A tyrosine on one of the target's helices marks one end of this binding site, which runs across a helical surface of mixed nonpolar and charged side chains. The target is a DUF1707 domain-containing protein from Actinomycetes, possibly a single domain of it, and the binder is a helical miniprotein of 91 residues.

Target sequence: MDAERGRIRAGDADRESTVRSLQRGLAQGRLTVQEYDERVRAAYAARTLGELAELTQDLPRDLW

Starting binder sequence: SNQQAENEIRKILDFLKEQIEELLAGNLNGEDRRRAEEFTRLRKAARREFEEAKRRGPTPAELDRLRKKLLRIIKKFLRRQGEAKARLAAQ

Structure prediction before any mutation:
């Protein structure tokens, strides 16, 4: 994510998308329940798209 | 906020339901199927607890306790799911 886009304020839909990605990581065994919980808290505290992106940067993207 | 906590609990309940249904769709042995069905009952009990708390007007502490309870259920479910999937893969 480039720096300008990362400064865009996060909306409700962006947080929801982040939480879905975190749930996928949990289901795939990539996150412990504790890590999942910590990152969900961080997602609700995040102000920008960049902050949300950091929470899933080590997880696979859901792409074709 | 309480709205955020309630939305989170709803998402956790939906996630658990989806994961249990996915597991039950597999060709599980009888023991693994019975265990997965027990998680269905645990999820339904937690959902009833959540709906009752919403009707009463829940405090943030009540929602936090329910969230943590659900996370413990998910932790146990994911362990059993991993065991069941390993058995299916060995067939």
């Amino acid at each position: 994510m480039d720096a300008e886009r990362g400064r865009i304020r996060a909306g409700d839909a962006d947080r929801e998308s982040t939480v879905r990605s975190l749930q996928r990581g949990l289901a795939q065994g990539r996150l412990t329940v504790q890590e999942y919980d910590e990152r969900v808290r961080a997602a609700y505290a995040a102000r920008t798209l960049g902050e949300l992106a950091e929470l899933t940067q080590d997880l696979p993207r859901d792409l074709w | 906020s309480n709205q955020q906590a309630e939305n989170e609990i709803r998402k956790i309940l939906d996630f658990l339901k989806e994961q249990i249904e996915e597991l039950l769709a597999g060709n599980l042995n009888g023991e693994d199927r019975r265990r997965a069905e027990e998680f269905t009952r645990l999820r339904k009990a937690a959902r009833r607890e959540f709906e009752e708390a919403k009707r009463r007007g829940p405090t943030p502490a009540e929602l936090d306790r329910l969230r943590k309870k659900l996370l413990r259920i998910i932790k146990k479910f994911l362990r059993r799911q991993g065991e069941a999937k390993a058995r299916l893969a060995a067939q």

Every structure and every effect on binding described here comes from computation, not from experiment. Each step makes one or more replacements in the working design, meaning the best binder so far, and is compared with it.

Where does Arg67Ile stand relative to the starting design? It is predicted to fall far behind. Binder Arg67, on helix 3, forms a salt bridge with target Asp37 while lying near the like charge of target Arg41. With isoleucine there, the binder has no reliable modelled placement. Losing the salt bridge probably costs more than relieving the repulsion returns.

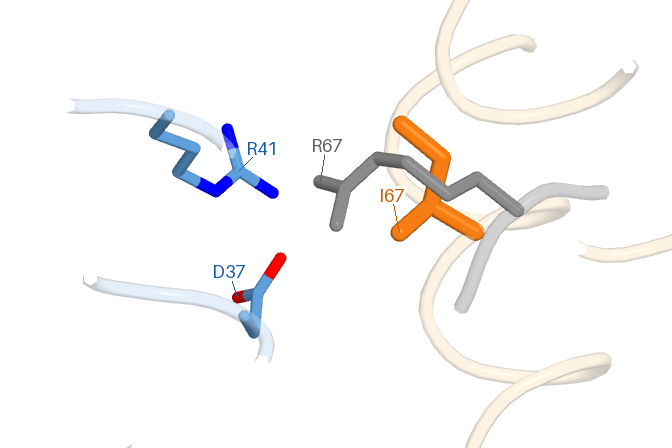
Arg67Ile beside target Asp37 and Arg41, with the old side chain in gray, the new one in orange and target residues in blue. Each close-up shows one of several predicted models, with close polar atoms joined by dashes; the text goes by what most predictions agree on, which may be fewer bonds.

Does Gln19Phe improve binding over the working design? No, predicted binding declines sharply. Binder Gln19, on helix 1, only grazes target Ala27, and the phenylalanine variant yields no trustworthy complex. A large ring may be hard to accommodate at this edge, though so faint a contact does little to explain the loss.

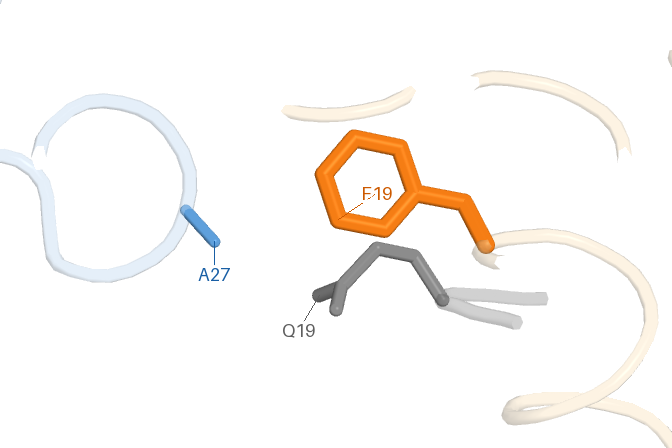
Gln19Phe shown with target Ala27.

What is the expected outcome of Leu71Gln + Leu78Gln? Binding is likely to be severely impaired. On binder helix 3, Leu71 rests against target Val33, Tyr36 and Asp37, and Leu78 against target Leu26. With both made polar, the binder's position becomes uncertain. Lost nonpolar packing is a plausible cause, but neither replacement can be blamed individually.

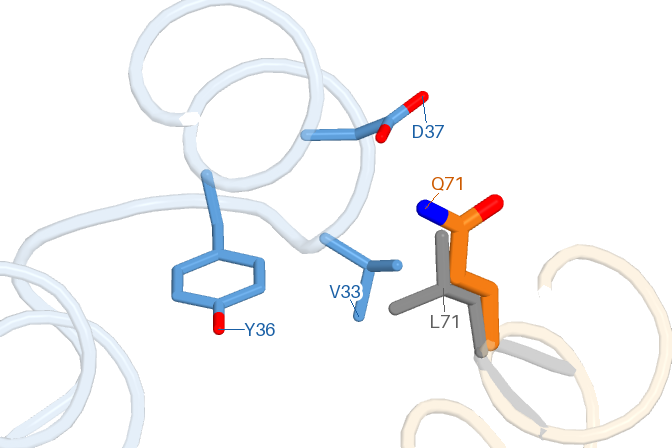
Leu71Gln with target Val33, Tyr36 and Asp37, the variant laid onto the earlier design's pose.

Should Ile74Phe be considered a gain-of-binding variant? No, it is predicted to lose a great deal. Binder Ile74, on helix 3, lightly brushes target Leu26 and Val33, whereas the variant has no dependable bound arrangement. The rigid, bulky ring may need more room than this position offers.

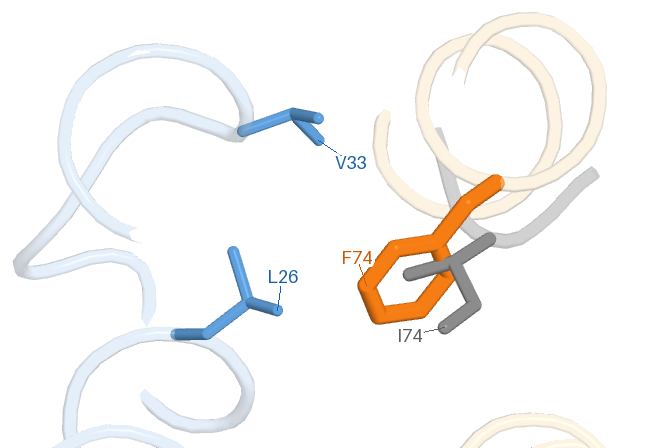
Ile74Phe near target Leu26 and Val33.

Does Phe15His send binding up, down or leave it flat? Predicted binding goes far down. Binder Phe15, on helix 1, lies against target Gln23, Leu26 and Ala27, and the histidine variant cannot be placed with confidence. Histidine keeps a flat ring but is smaller and more polar, which probably suits this largely nonpolar patch poorly.

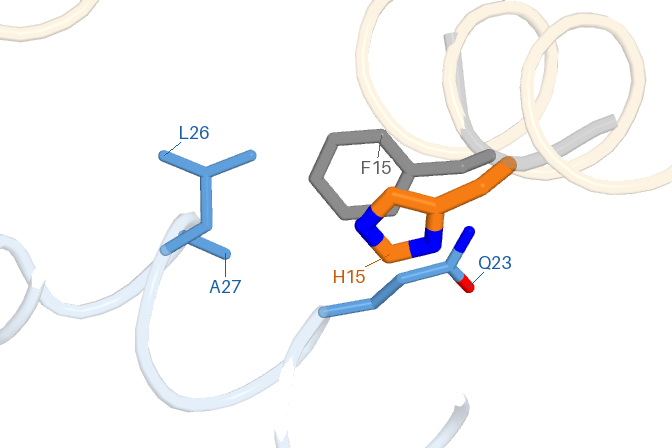
Phe15His with target Gln23, Leu26 and Ala27, the variant overlaid on the earlier pose.

Does Phe15Val + Leu71Ile improve complementarity at the interface? No, modelled binding worsens greatly, and no clear docking remains. Both replacements stay hydrophobic, but valine has less reach toward target Gln23, Leu26 and Ala27, and isoleucine presents a different shape to target Val33, Tyr36 and Asp37. Both also branch close to the backbone, which helices tend to disfavor. Their effects cannot be separated here.

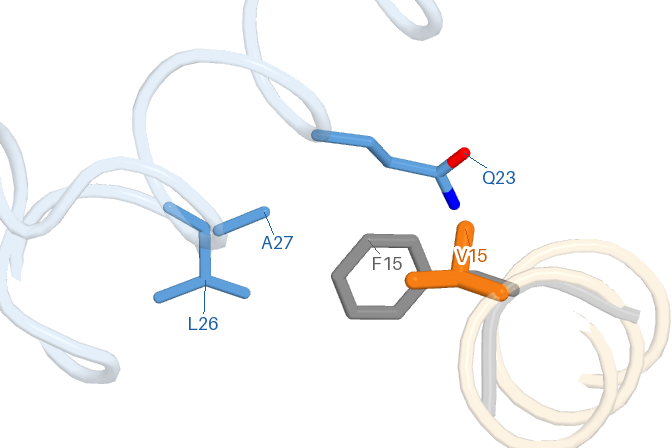
Phe15Val with target Gln23, Leu26 and Ala27, the variant superimposed on the earlier pose.

Where does Lys75Leu + Leu78Ile stand against the working design? It trails far behind in predicted binding. On binder helix 3, Lys75 leans on target Val33 and Leu78 on target Leu26, while the variant's contacts are too uncertain to read. Either change could be responsible, and nonpolar character alone seems insufficient to preserve the fit.

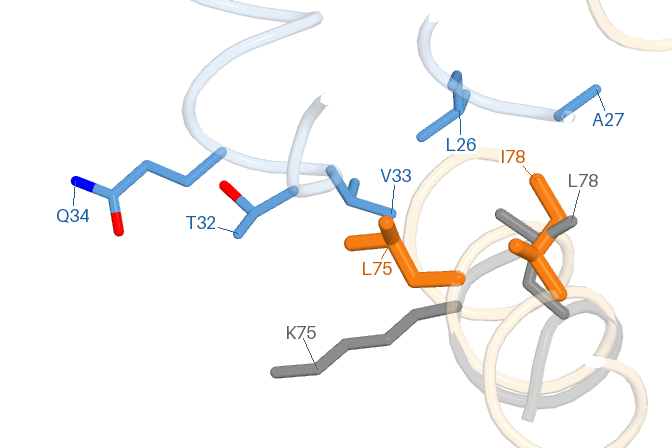
Lys75Leu + Leu78Ile with target Leu26, Ala27, Thr32, Val33 and Gln34, the variant laid onto the earlier pose.

Does the Phe15Ala version bind better than the working design? No, computed binding declines steeply, leaving no credible bound position. A methyl group cannot cover target Gln23, Leu26 and Ala27 as the binder's phenyl ring does. Together with the histidine and valine variants, this suggests that position 15 needs a large nonpolar surface.

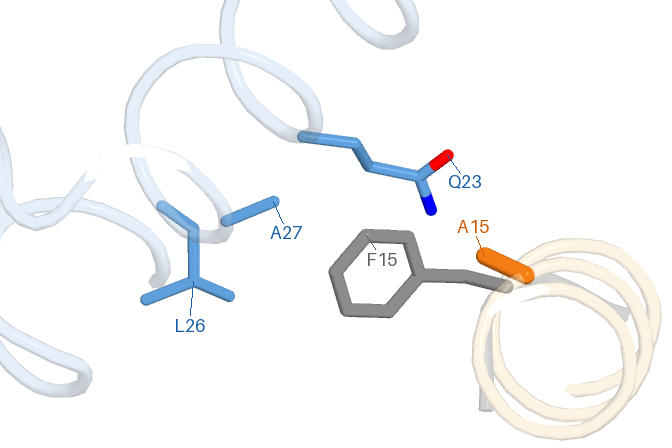
Phe15Ala with target Gln23, Leu26 and Ala27, the variant overlaid on the earlier pose.

What binding outcome is expected from Glu8Val? Binding is likely to be greatly improved. Binder Glu8, on helix 1, touches target Val40 but holds its negative charge near target Asp37. Valine nestles against target Val40, Arg41 and Tyr44, the tyrosine at the end of the site. The gain plausibly comes from removing repulsion and adding nonpolar packing.

Nearby, binder Gln4 gains a hydrogen bond to the backbone of target Tyr44, and binder Asn7 and Lys11 settle against that tyrosine. Lys11 gives up its packing with target Glu16 and its backbone hydrogen bond with target Gln23. Glu8Val is carried forward.

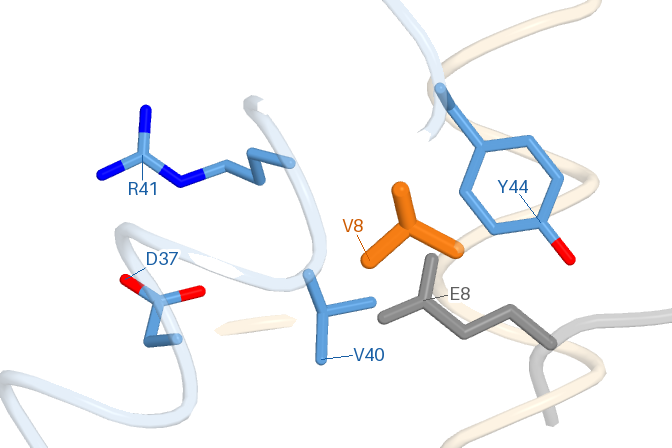
Glu8Val among target Asp37, Val40, Arg41 and Tyr44.

Does Arg67Lys count as a gain-of-binding variant? No, it suffers a large predicted loss. In the working design, binder Arg67 pairs with target Asp37 and lies against target Arg41 despite their like charges. Lysine keeps the charge, yet gives no convincing complex. Since isoleucine also fares badly, arginine's reach and its flat, hydrogen-bonding guanidinium group probably matter.

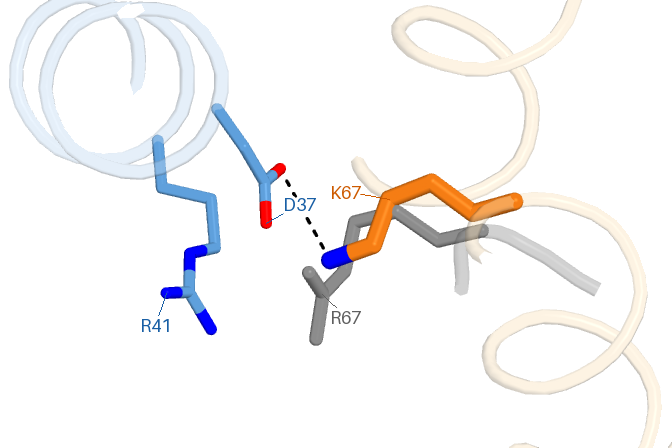
Arg67Lys beside target Asp37 and Arg41.

Is binding up, down or flat with Gln4His + Glu18Ser? It is predicted to be about flat. On binder helix 1, His4 does what Gln4 does, resting on target Tyr44 and hydrogen bonding to its backbone. Binder Glu18 only skims target Gln23, and serine makes no lasting contact, so little appears to be lost. Neither replacement is kept.

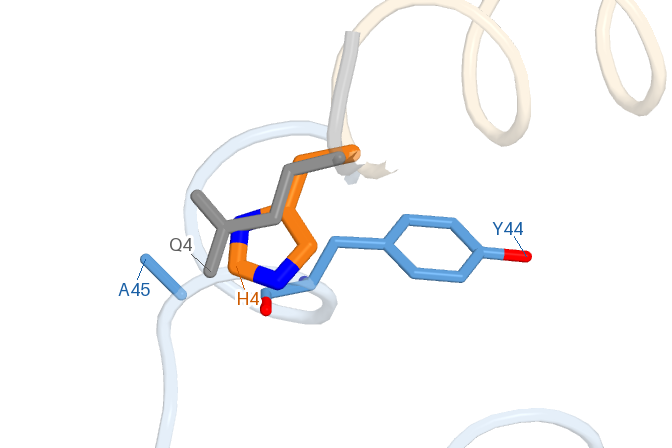
Gln4His with target Tyr44 and Ala45.

Does Glu6Ile + Pro60Ala make the interface more complementary? No, modelled binding is essentially unchanged. Binder positions 6, on helix 1, and 60, on helix 3, do not steadily engage the target before or after, which probably explains the indifference. The working design stays as it is.

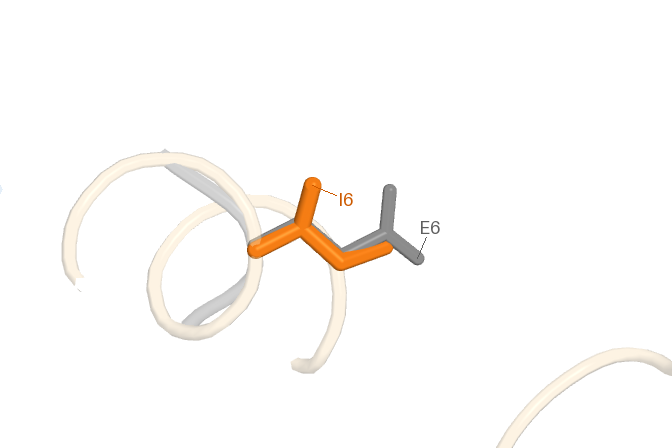
Glu6Ile, with no target residue close enough to be drawn.

Where does Pro60Ala alone stand relative to the working design? The two are predicted to be about level. Neither proline nor alanine at this binder position keeps contact with the target. Alanine generally suits helices better, but that brings no evident benefit here, and proline stays.

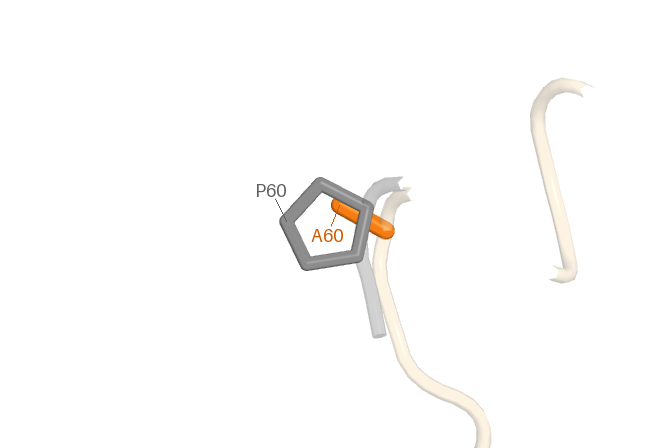
Pro60Ala, with no target residue near enough to show.

Does Ile12His + Arg79Glu improve on the working design? Yes, predicted binding improves. Binder Ile12, on helix 1, scarcely reaches target Tyr36. Histidine hydrogen bonds to target Tyr36 and Asp37 and fits against Tyr36 and Val40, while binder Lys11 regains its backbone hydrogen bond with target Gln23. Binder position 79, on helix 3, has no persistent target contact with either side chain.

A ring that can both pack and hydrogen bond seems well matched to this mixed surface, but the charge reversal at position 79 may contribute too. Both replacements are carried forward.

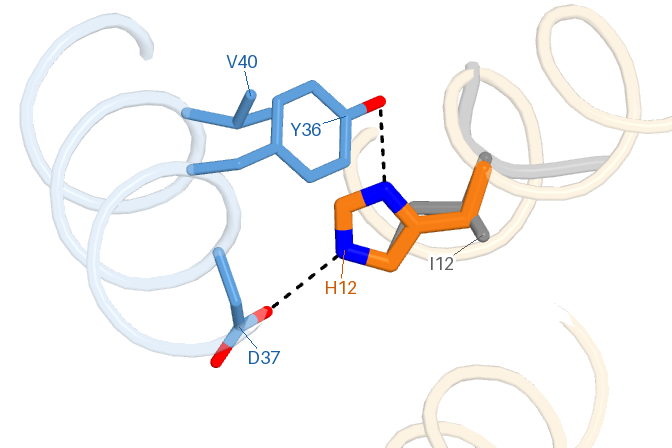
Ile12His with target Tyr36, Asp37 and Val40.

What outcome should be expected of Ile74Glu? Binding is likely comparable. The binder's light touch on target Leu26 and Val33 becomes glutamate packing against Val33. Binder Lys11 shifts its backbone hydrogen bond from target Gln23 to Tyr36 and meets Val40. Binder His12 trades packing with target Val40 for Asp37 and loses its hydrogen bond to Tyr36. These shifts may cancel, and the tolerance of glutamate suggests that phenylalanine's trouble here is bulk. Ile74 is retained.

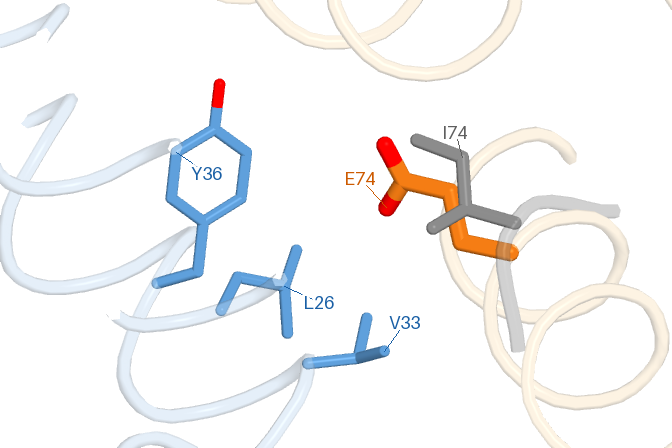
Ile74Glu near target Leu26, Val33 and Tyr36.

Is Leu71Asp a gain-of-binding variant? No, its predicted effect is about neutral. Aspartate sits against target Val33 and Asp37 as binder Leu71 does, though it brings a like charge close to Asp37. Binder Ile74 now rests on Val33 and may compensate, but the contacts do not fully explain the tolerance. Leucine thus appears dispensable in this background, a caution against blaming position 71 for the earlier paired losses. The replacement is not kept.

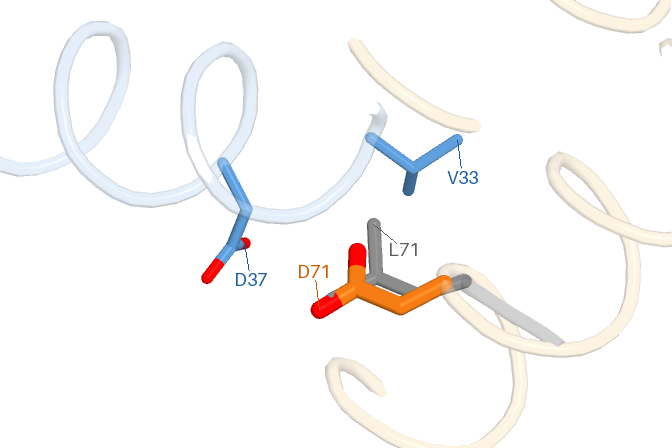
Leu71Asp with target Val33 and Asp37.

The best design overall carries Glu8Val + Ile12His + Arg79Glu and is predicted to bind far better than the start, with a confidently modelled interface.

Its sequence: SNQQAENVIRKHLDFLKEQIEELLAGNLNGEDRRRAEEFTRLRKAARREFEEAKRRGPTPAELDRLRKKLLRIIKKFLERQGEAKARLAAQ

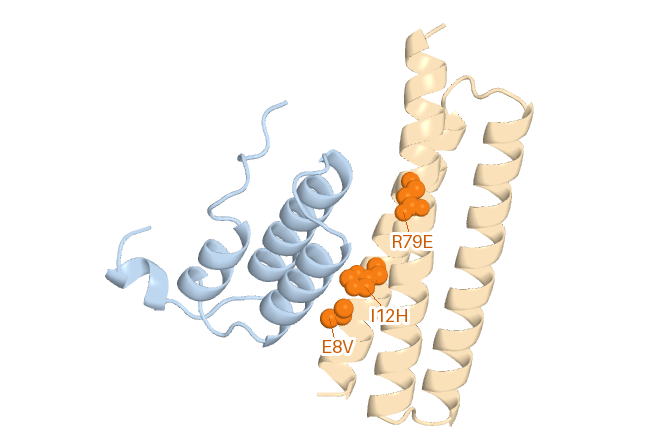
The whole final complex, with the target in pale blue, the binder in pale orange and side chains that differ from the start as orange spheres.

Against this target, the predictions favor a binder whose first helix offers a compact nonpolar side chain at position 8 to target Val40, Arg41 and Tyr44, and a large hydrophobic ring at position 15 to target Gln23, Leu26 and Ala27. They favor histidine at position 12, hydrogen bonding to target Tyr36 and Asp37, although it is tested only alongside Glu79. Glutamine or histidine at position 4 can reach the backbone of target Tyr44.

On the binder's third helix, they favor arginine at position 67 opposite target Asp37, with Lys75 and Leu78 best left together against target Val33 and Leu26. Positions 71 and 74 each accept an acidic residue in the best design, and positions 6, 18 and 60 appear permissive. The things to avoid are a negative charge at position 8, a smaller or more polar residue at 15, isoleucine or even lysine at 67, and phenylalanine at the edge positions 19 and 74.